# A minibinder at the cysteine loop of a thioredoxin-like protein

The most distinctive residue of this site was a cysteine, the first of a Cys-Pro-Arg-Cys motif, set where a proline-rich loop runs into a helix. It belonged to the target, a thioredoxin-like fold domain-containing protein from Methanomicrobia, shown here in what may be a single domain. All structures and outcomes below came from computational prediction, and real binding may differ.

Target sequence: MKLSVKVIGTDPPCPRCHRTYELVGELAEELGIDVELEKLVVGTAEAERYGRCVSLRQFAELVGEPMPDISDELARGDAEGLDRKAKPLLERHPDSGLILAPAVVINDELKFFGQVPQKEDLRVALLEARSIEGGEA

Starting binder, 63 residues: QRVFRLSAEERRAYEFYRRIRREQRRRGRPIEFEDLTPEEQALILHFWLLFFPDDVPEDVEVQ

Computed backbone of the complex, before any changes:
């Protein structure tokens, strides 16, 4: 059974979005899962099916919180530090209806947004989706 | 008309995004991630964390 995976990212792709796309492909190969992988672009109708696409600054404004201070992380190119600083904000507002890249949709269900997923978390999500699609694995 | 005040770093990211979009339109095809330098990749990241294209007017002022 083939899983449907969509990665919502930017055009041109940013490093976080590119890495997320690579991770899905790597895990599909490692797990022997047949994946139909598609890239969607933030702001298009296809991507907005899963939530309103916004920047991190817009997310903070819309949910009424201060923007995380990520200036050092941006200056250093530290995507992991940036994700670590943004994570609490995103976790406090899981049902806002807002999403930001990178996002991962598995079988039409949004699973991750706003951060490069941890590889192990993405592995679990893919294995769970395979189990559901194939019935008993 | 709204005027955005940008740091020098933010202006670099904004101007880079505008340039890359013009280049994509001129060549008629996307620019691939692998064709970008690490500096260019960082500028794309910087842009998308702060801006969404419909929110930034052409007349941007640098701080």
């Amino acid at each position: 059974m083939k899983l449907s995976v969509k990665v919502i990212g930017t055009d041109p792709p940013c490093p976080r979005c590119h890495r997320t796309y690579e991770l899905v492909g790597e895990l599909a190969e490692e797990l022997g899962i047949d994946v139909e992988l598609e890239k969607l672009v933030v702001g298009t109708a296809e991507a907005e099916r899963y939530g309103r696409c916004v920047s991190l600054r817009q997310f903070a404004e819309l949910v009424g919180e201060p923007m995380p201070d990520i200036s050092d992380e941006l200056a250093r190119g530290d995507a992991e530090g940036l994700d670590r600083k943004a994570k609490p904000l995103l976790e406090r507002h899981p049902d806002s209806g807002l999403i930001l890249a990178p996002a991962v949709v598995i079988n039409d269900e949004l699973k991750f947004f706003g951060q490069v997923p941890q590889k192990e978390d993405l592995r679990v999500a893919l294995l769970e989706a395979r189990s559901i699609e194939g019935g008993e694995a | 008309q709204r005027v955005f005040r940008l740091s020098a770093e933010e202006r670099r990211a904004y101007e880079f995004y505008r340039r890359i979009r013009r280049e994509q339109r001129r060549r008629g095809r996307p620019i691939e991630f692998e064709d970008l330098t690490p500096e260019e990749q960082a500028l794309i990241l910087h842009f998308w964390l702060l801006f969404f294209p419909d929110d930034v007017p052409e007349d941007v002022e640098v701080q």

In the starting model, the binder's first helix lay against target D11 and P12. Its second helix crossed that cysteine, target C14, and reached target L56, R57 and L74. Each round was made on the baseline, meaning the best design so far, and compared with it. All substitutions were in the binder.

## The second helix and the cysteine loop

Round 1 combined W48Q and L49M. Binder W48 had rested on target T10 and V42, while L49 touched target L56, L74 and L82. The binder was predicted to hold the target more tightly, and this became the baseline. Q48 lay against target T10, C14 and A101 and hydrogen-bonded to R16. M49 kept the backbone hydrogen bonds to target L56 and R57 and reached R16 and I70, while binder Y17 settled onto target T10 and D11. Slimmer, flexible side chains may have seated the helix better.

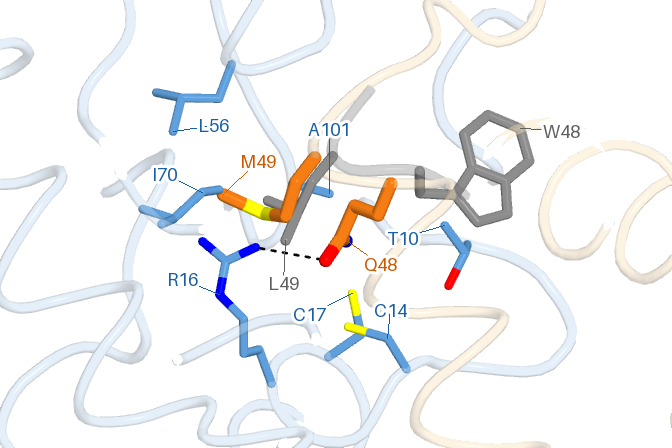
W48Q and L49M near target T10, C14, R16, L56 and I70, with old side chains gray, new ones orange and target residues blue. In every panel, a dashed line is a polar contact in that particular model; the text follows the consensus of the predictions, so the two can differ.

Round 2 tried Y17L and I44N. Binder Y17 had hydrogen-bonded to the backbone of target D11, and I44 had covered target T10, P12 and C14. In the model, the variant behaved much like the baseline, which was kept. L17 made no lasting contact and binder R21 lost its salt bridge to target D11, but N44 hydrogen-bonded to the backbone of target P12 and P13. Gains and losses may have cancelled.

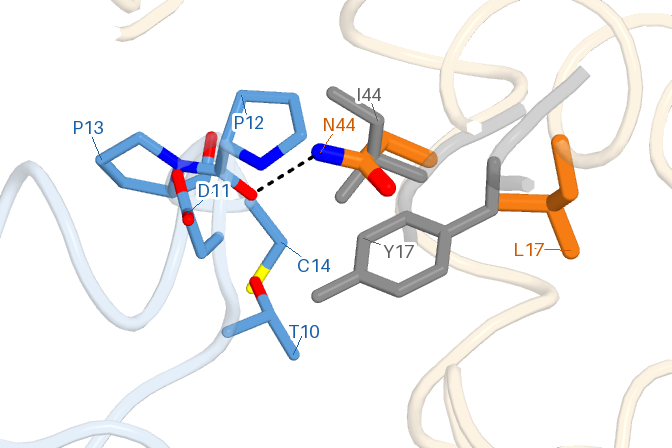
Y17L and I44N beside target T10, D11, P12, P13 and C14.

Round 3 introduced Y17F, E34L and L50Q. Binder Y17 had lain on target T10 and D11, E34 near the like-charged target E22, and L50 against target R57. Predicted binding fell sharply, and the baseline stayed. The variant could not be placed reliably, so contacts offered no explanation. Since round 2 had tolerated losing Y17, its missing hydroxyl seemed unlikely to be the whole cause.

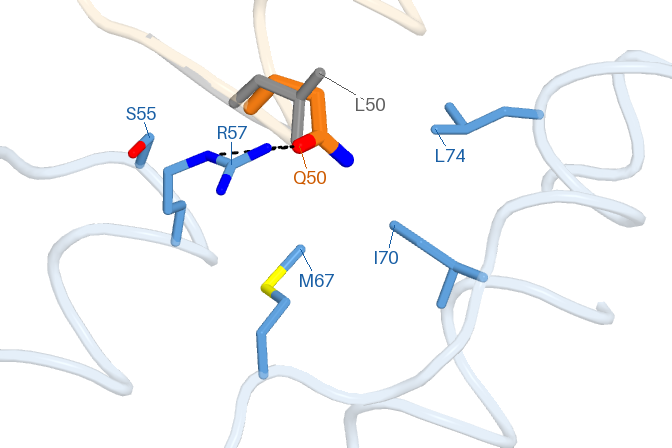
L50Q among target S55, R57, M67, I70 and L74.

Round 4 made P30K, Q48Y and L50S. Binder P30 had no regular partner, Q48 had hydrogen-bonded to target R16, and L50 had met target S55 and R57. Computed affinity turned out lower, and the variant was dropped. K30 reached target D11, but Y48 left C14 for V42, much like the original tryptophan, and binder Y17 lost its hold. S50 only grazed the target. Too much bulk at 48 and too little at 50 were both plausible causes.

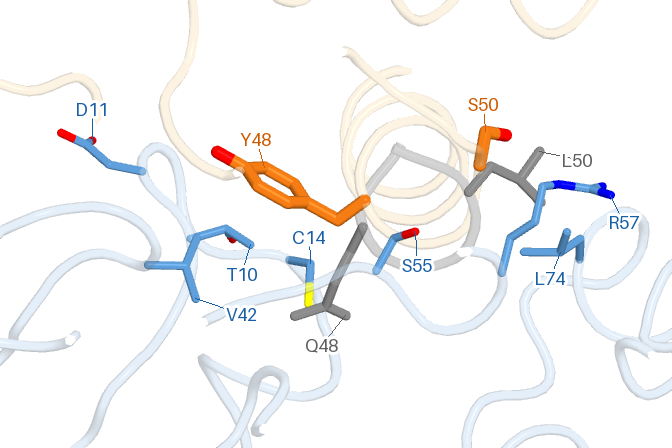
Q48Y and L50S with target T10, C14, V42, S55 and R57.

Round 5 brought V3Y, L45Y and Q48V. Binder V3 had been free of the target, L45 had nestled among target C14, R16, G77, A79 and L82, and Q48 had spanned target T10, C14 and R16. The modelled binder appeared to bind less tightly and was set aside. Its position was uncertain, so crowding by Y45 or the loss of the amide at 48 remained guesses.

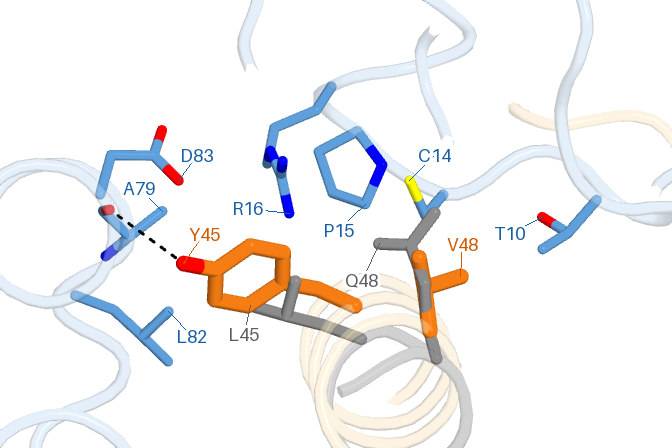
L45Y and Q48V near target T10, C14, R16, A79 and L82.

## The flanks of the site

Round 6 combined V3R, L50F and F52M. Binder V3 had no partner, L50 had leaned on target R57, and F52 on target C53, V54 and Q58. The variant was predicted to be an improved binder and became the baseline. F50 kept the backbone hydrogen bonds to target S55 and R57 while extending to M67 and L74, and M52 touched target V42, C53 and V54. R3 made no steady contact, so better coverage of nonpolar surface was the likelier reason.

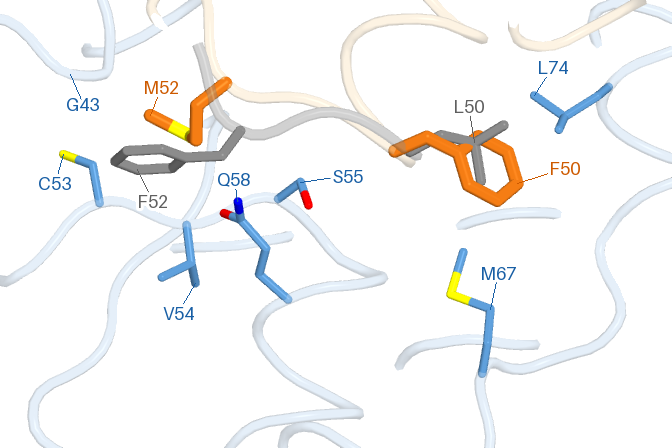
L50F and F52M against target C53, V54, S55, M67 and L74.

Round 7 tried E10D, F33Y and A42R. Binder E10 had formed a salt bridge with target R57, F33 had covered target P13, C14, P15 and H18, and A42 had touched nothing consistently. Predicted binding rose, and all three were carried forward. D10 lost the bridge, and Y33 kept most of the old ring's contacts. R42 reached target G77 and hydrogen-bonded to the backbone of L74. Arginine is well suited to reaching backbone carbonyls, and this new anchor may have outweighed the lost bridge.

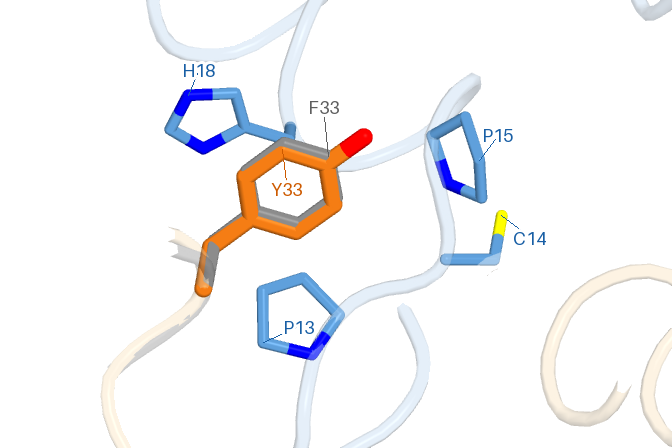
F33Y beside target P13, C14, P15 and H18.

Round 8 made F4Y, I20K and Q48N. Binder F4 had only brushed target R57, I20 had rested on target P12, and Q48 had touched target T10 and C14 while hydrogen-bonding to R16. Computed affinity came out higher, giving a new baseline. Y4 lay on target R57 and M67, with a backbone hydrogen bond to E61, and binder F50 gained target I70. K20 still met target P12, and N48 stayed on target T10 and C14 without the R16 bond. Fuller packing around target M67 may have helped.

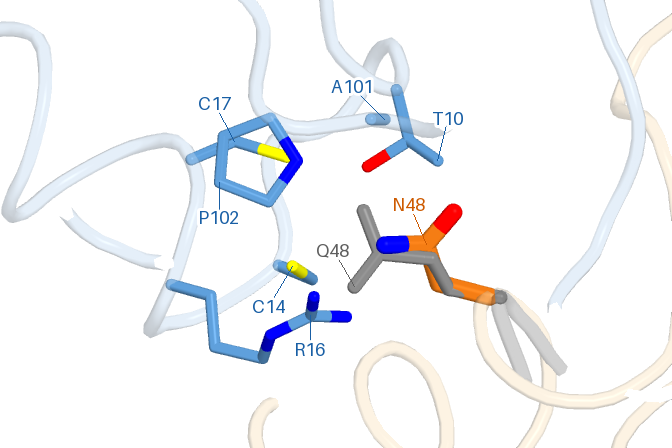
Q48N near target T10, C14, R16 and A101.

Round 9 introduced Q41R, P53K and D55M. Binder Q41 had touched target P15, P53 had sat on target V42, and D55 had skimmed target Q58. The binder was predicted to bind less tightly, and the baseline stood. R41 stayed on target P15, K53 shifted to target G43, and M55 found little to hold. Binder Y4 also lost target E61 and M67. Replacing the rigid proline may have loosened the loop after the second helix.

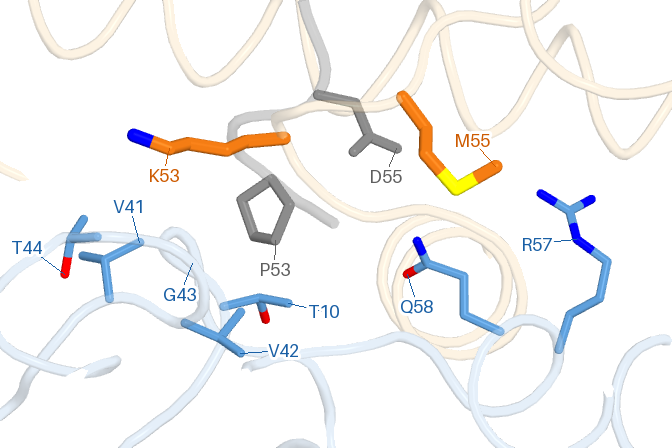
P53K and D55M near target V42, G43, R57 and Q58.

Round 10 combined Y4R, Q24E and L45Y. Binder Y4 had engaged target R57, E61 and M67, Q24 had lain on target D11 and P12, and L45 had sat between target P15, R16 and L82. The model gave a severely compromised binder, which was discarded. R4 now faced target R57 and E24 faced target D11, both pairings of like charges. Y45 hydrogen-bonded to target A79 and D83, but binder Y17 and N48 lost contacts with the cysteine loop. Repulsion and crowding could both have contributed.

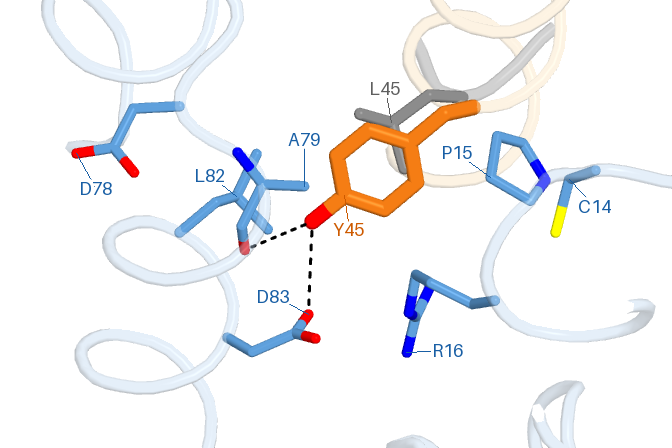
L45Y among target P15, R16, A79, L82 and D83.

Round 11 paired Y33F with F50Q. Binder Y33 had covered target P13, P15 and H18, and F50 had spread across target R57, M67, I70 and L74. Predicted binding fell, so the baseline remained. F33 made the same contacts as tyrosine. Q50 hydrogen-bonded to target S55 and R57 but abandoned the nonpolar patch, and binder Y4 lost target E61 and M67. This pointed to position 50, where polar bonds apparently could not replace hydrophobic packing.

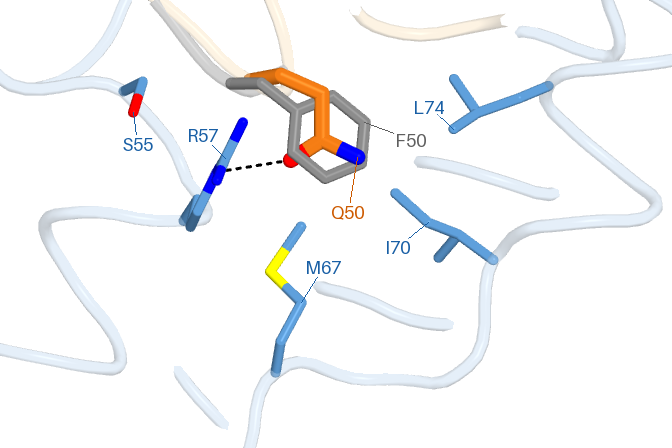
F50Q with target S55, R57, M67, I70 and L74.

## The second helix and its neighbouring loops

Round 12 tried L45G and D55A. Binder L45 had touched target P15, R16, G77, A79 and L82, while D55 had scarcely reached target Q58. Computed affinity turned out higher, and both substitutions entered the baseline. G45 merely grazed target C14 and P15, and A55 had no steady partner. Elsewhere, binder R3 formed a salt bridge with target E61, Q24 hydrogen-bonded to target D11, and I31 met target P12. Although glycine usually destabilizes helices, removing bulk may have let the binder settle differently, consistent with the lower predictions for both Y45 variants.

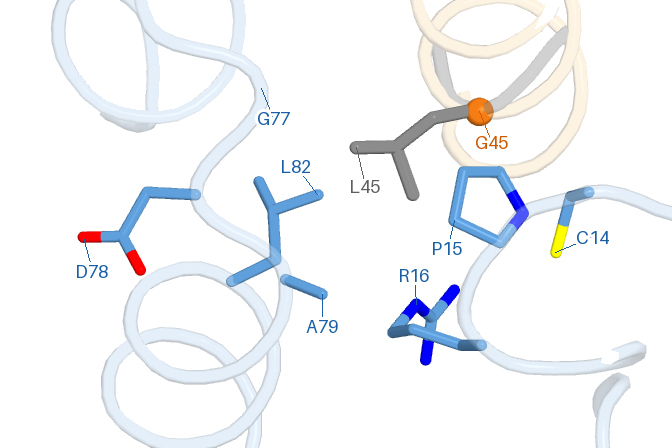
L45G near target C14, P15, R16, G77, A79 and L82.

Round 13 made Y33L, M49W and P53T. Binder Y33 had lain on target P13, P15 and H18, M49 among target R16, L56, I70 and L82, and P53 on target T10, V41 and V42. The binder was predicted to bind far less tightly and was not kept. No dependable arrangement emerged. Tryptophan may have overfilled the space at 49, but the other substitutions could equally have mattered.

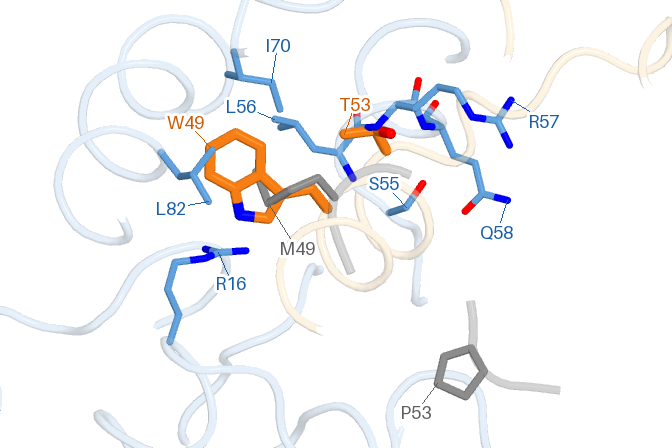
M49W and P53T, overlaid on the baseline's pose, with target R16, L56, R57, I70 and L82.

Round 14 paired I44N with F47L. Binder I44 had covered target P12 and C14, whereas F47 had only brushed target T10. The variant behaved as a much poorer binder in the model, with no trustworthy placement, and was dropped. N44 had been tolerated in round 2, so suspicion fell on F47L, though the surrounding sequence had since changed.

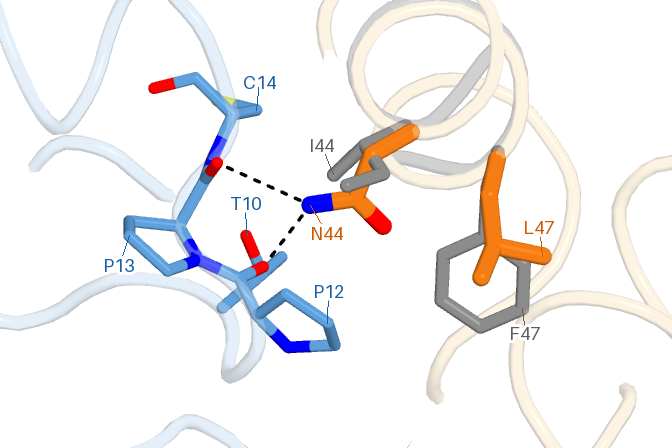
I44N and F47L beside target T10, P12, P13 and C14.

Round 15 combined L36R with F47L. Binder L36 had lightly touched target P12 and P13, and F47 had been just as marginal at target T10. Predicted binding dropped steeply, leaving the baseline in place. Again the model could not settle on a complex. Both residues may have supported the binder's own fold, and F47L was common to this round and round 14, although never tested alone.

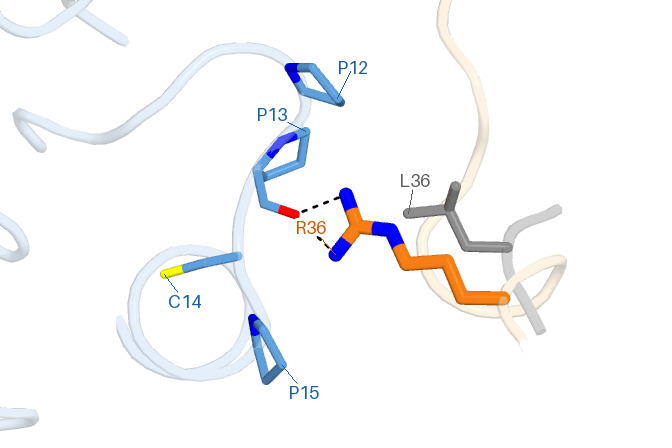
L36R near target P12, P13, C14 and P15.

Round 16 introduced Y4L, L36M and N48Q. Binder Y4 had rested on target R57 and M67, L36 had skimmed target P12 and P13, and N48 had touched target T10 and C14. Computed affinity was lower, and the baseline held. L4 kept the same partners, M36 met target P12, and Q48 added hydrogen bonds to target R16 and A101. These contacts did not explain the decline.

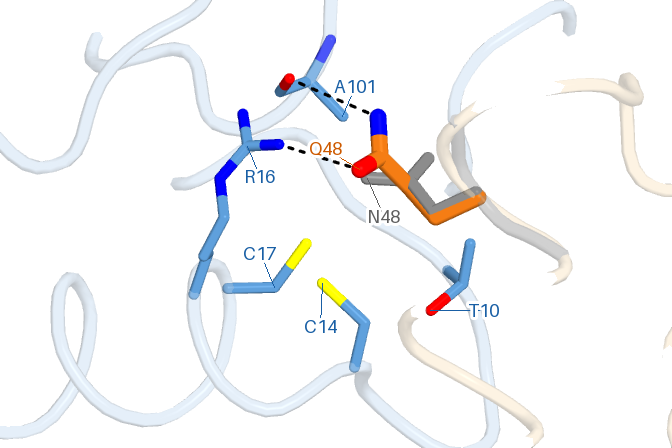
N48Q with target T10, C14, R16 and A101.

Round 17 made Y4Q, I44L and M52S. Binder Y4 had lain on target R57 and M67, I44 on target P12 and C14, and M52 across target V42, C53, V54 and S55. The modelled binder appeared to bind far less tightly and was set aside. L44 kept its partners, but Q4 lost contact, S52 hardly reached the target, and binder R3 lost its bridge to target E61. Stripping the packing from positions 4 and 52 probably did the damage.

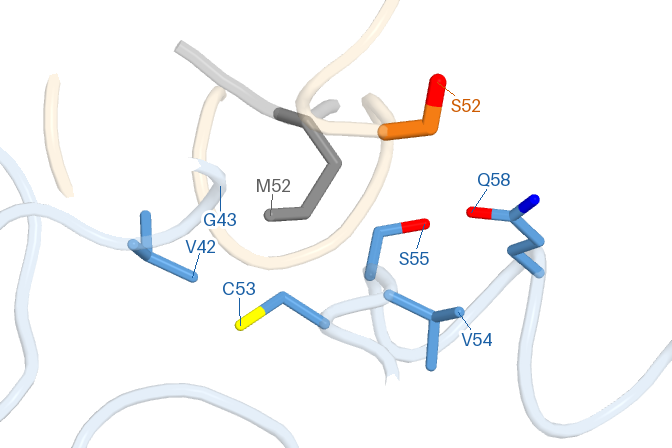
M52S near target V42, C53, V54, S55 and Q58.

## The whole interface

The best design was the baseline from round 12, which accumulated the substitutions of rounds 1, 6, 7, 8 and 12. It was predicted to bind far better than the starting design, with a confidently modelled interface.

Final binder: QRRYRLSAEDRRAYEFYRRKRREQRRRGRPIEYEDLTPEEQRLIGHFNMFFMPDAVPEDVEVQ

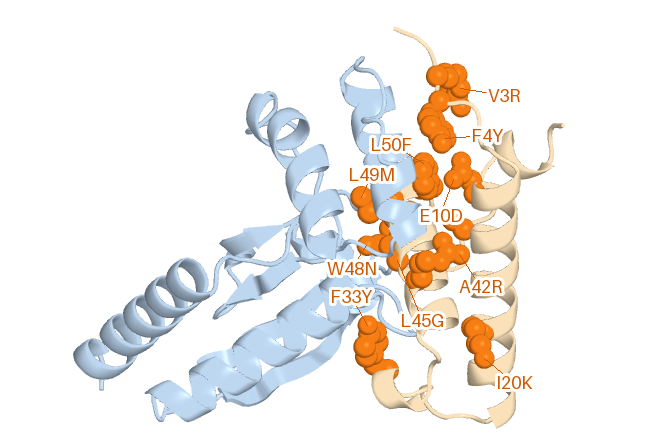
The final complex, with the target pale blue, the binder pale orange and side chains that differ from the start as orange spheres.

Because substitutions always came in groups, the preferences at single positions remained inferences. Along the cysteine loop, the predictions favored a small amide at binder 48 and little bulk at 45, with I44 over target P12 and C14 and an aromatic ring at 33 against target P13, P15 and H18. Binder Y17, R21 and Q24 supplied polar partners for target D11.

On the other side, they favored methionine at binder 49 and phenylalanine at 50, covering target L56, M67, I70 and L74 while their backbone bonded to the target's S55 to R57 stretch. Binder Y4 on target R57 and M67, and M52 and P53 on target V42, extended that packing. Arginines at binder 3 and 42 anchored the edges at target E61 and L74.

The predictions argued against large rings at binder 45, 48 and possibly 49, polar replacements at 4, 50 and 52, and like charges facing target D11 or R57. They also favored leaving binder F47 alone, despite how little of the target it touched.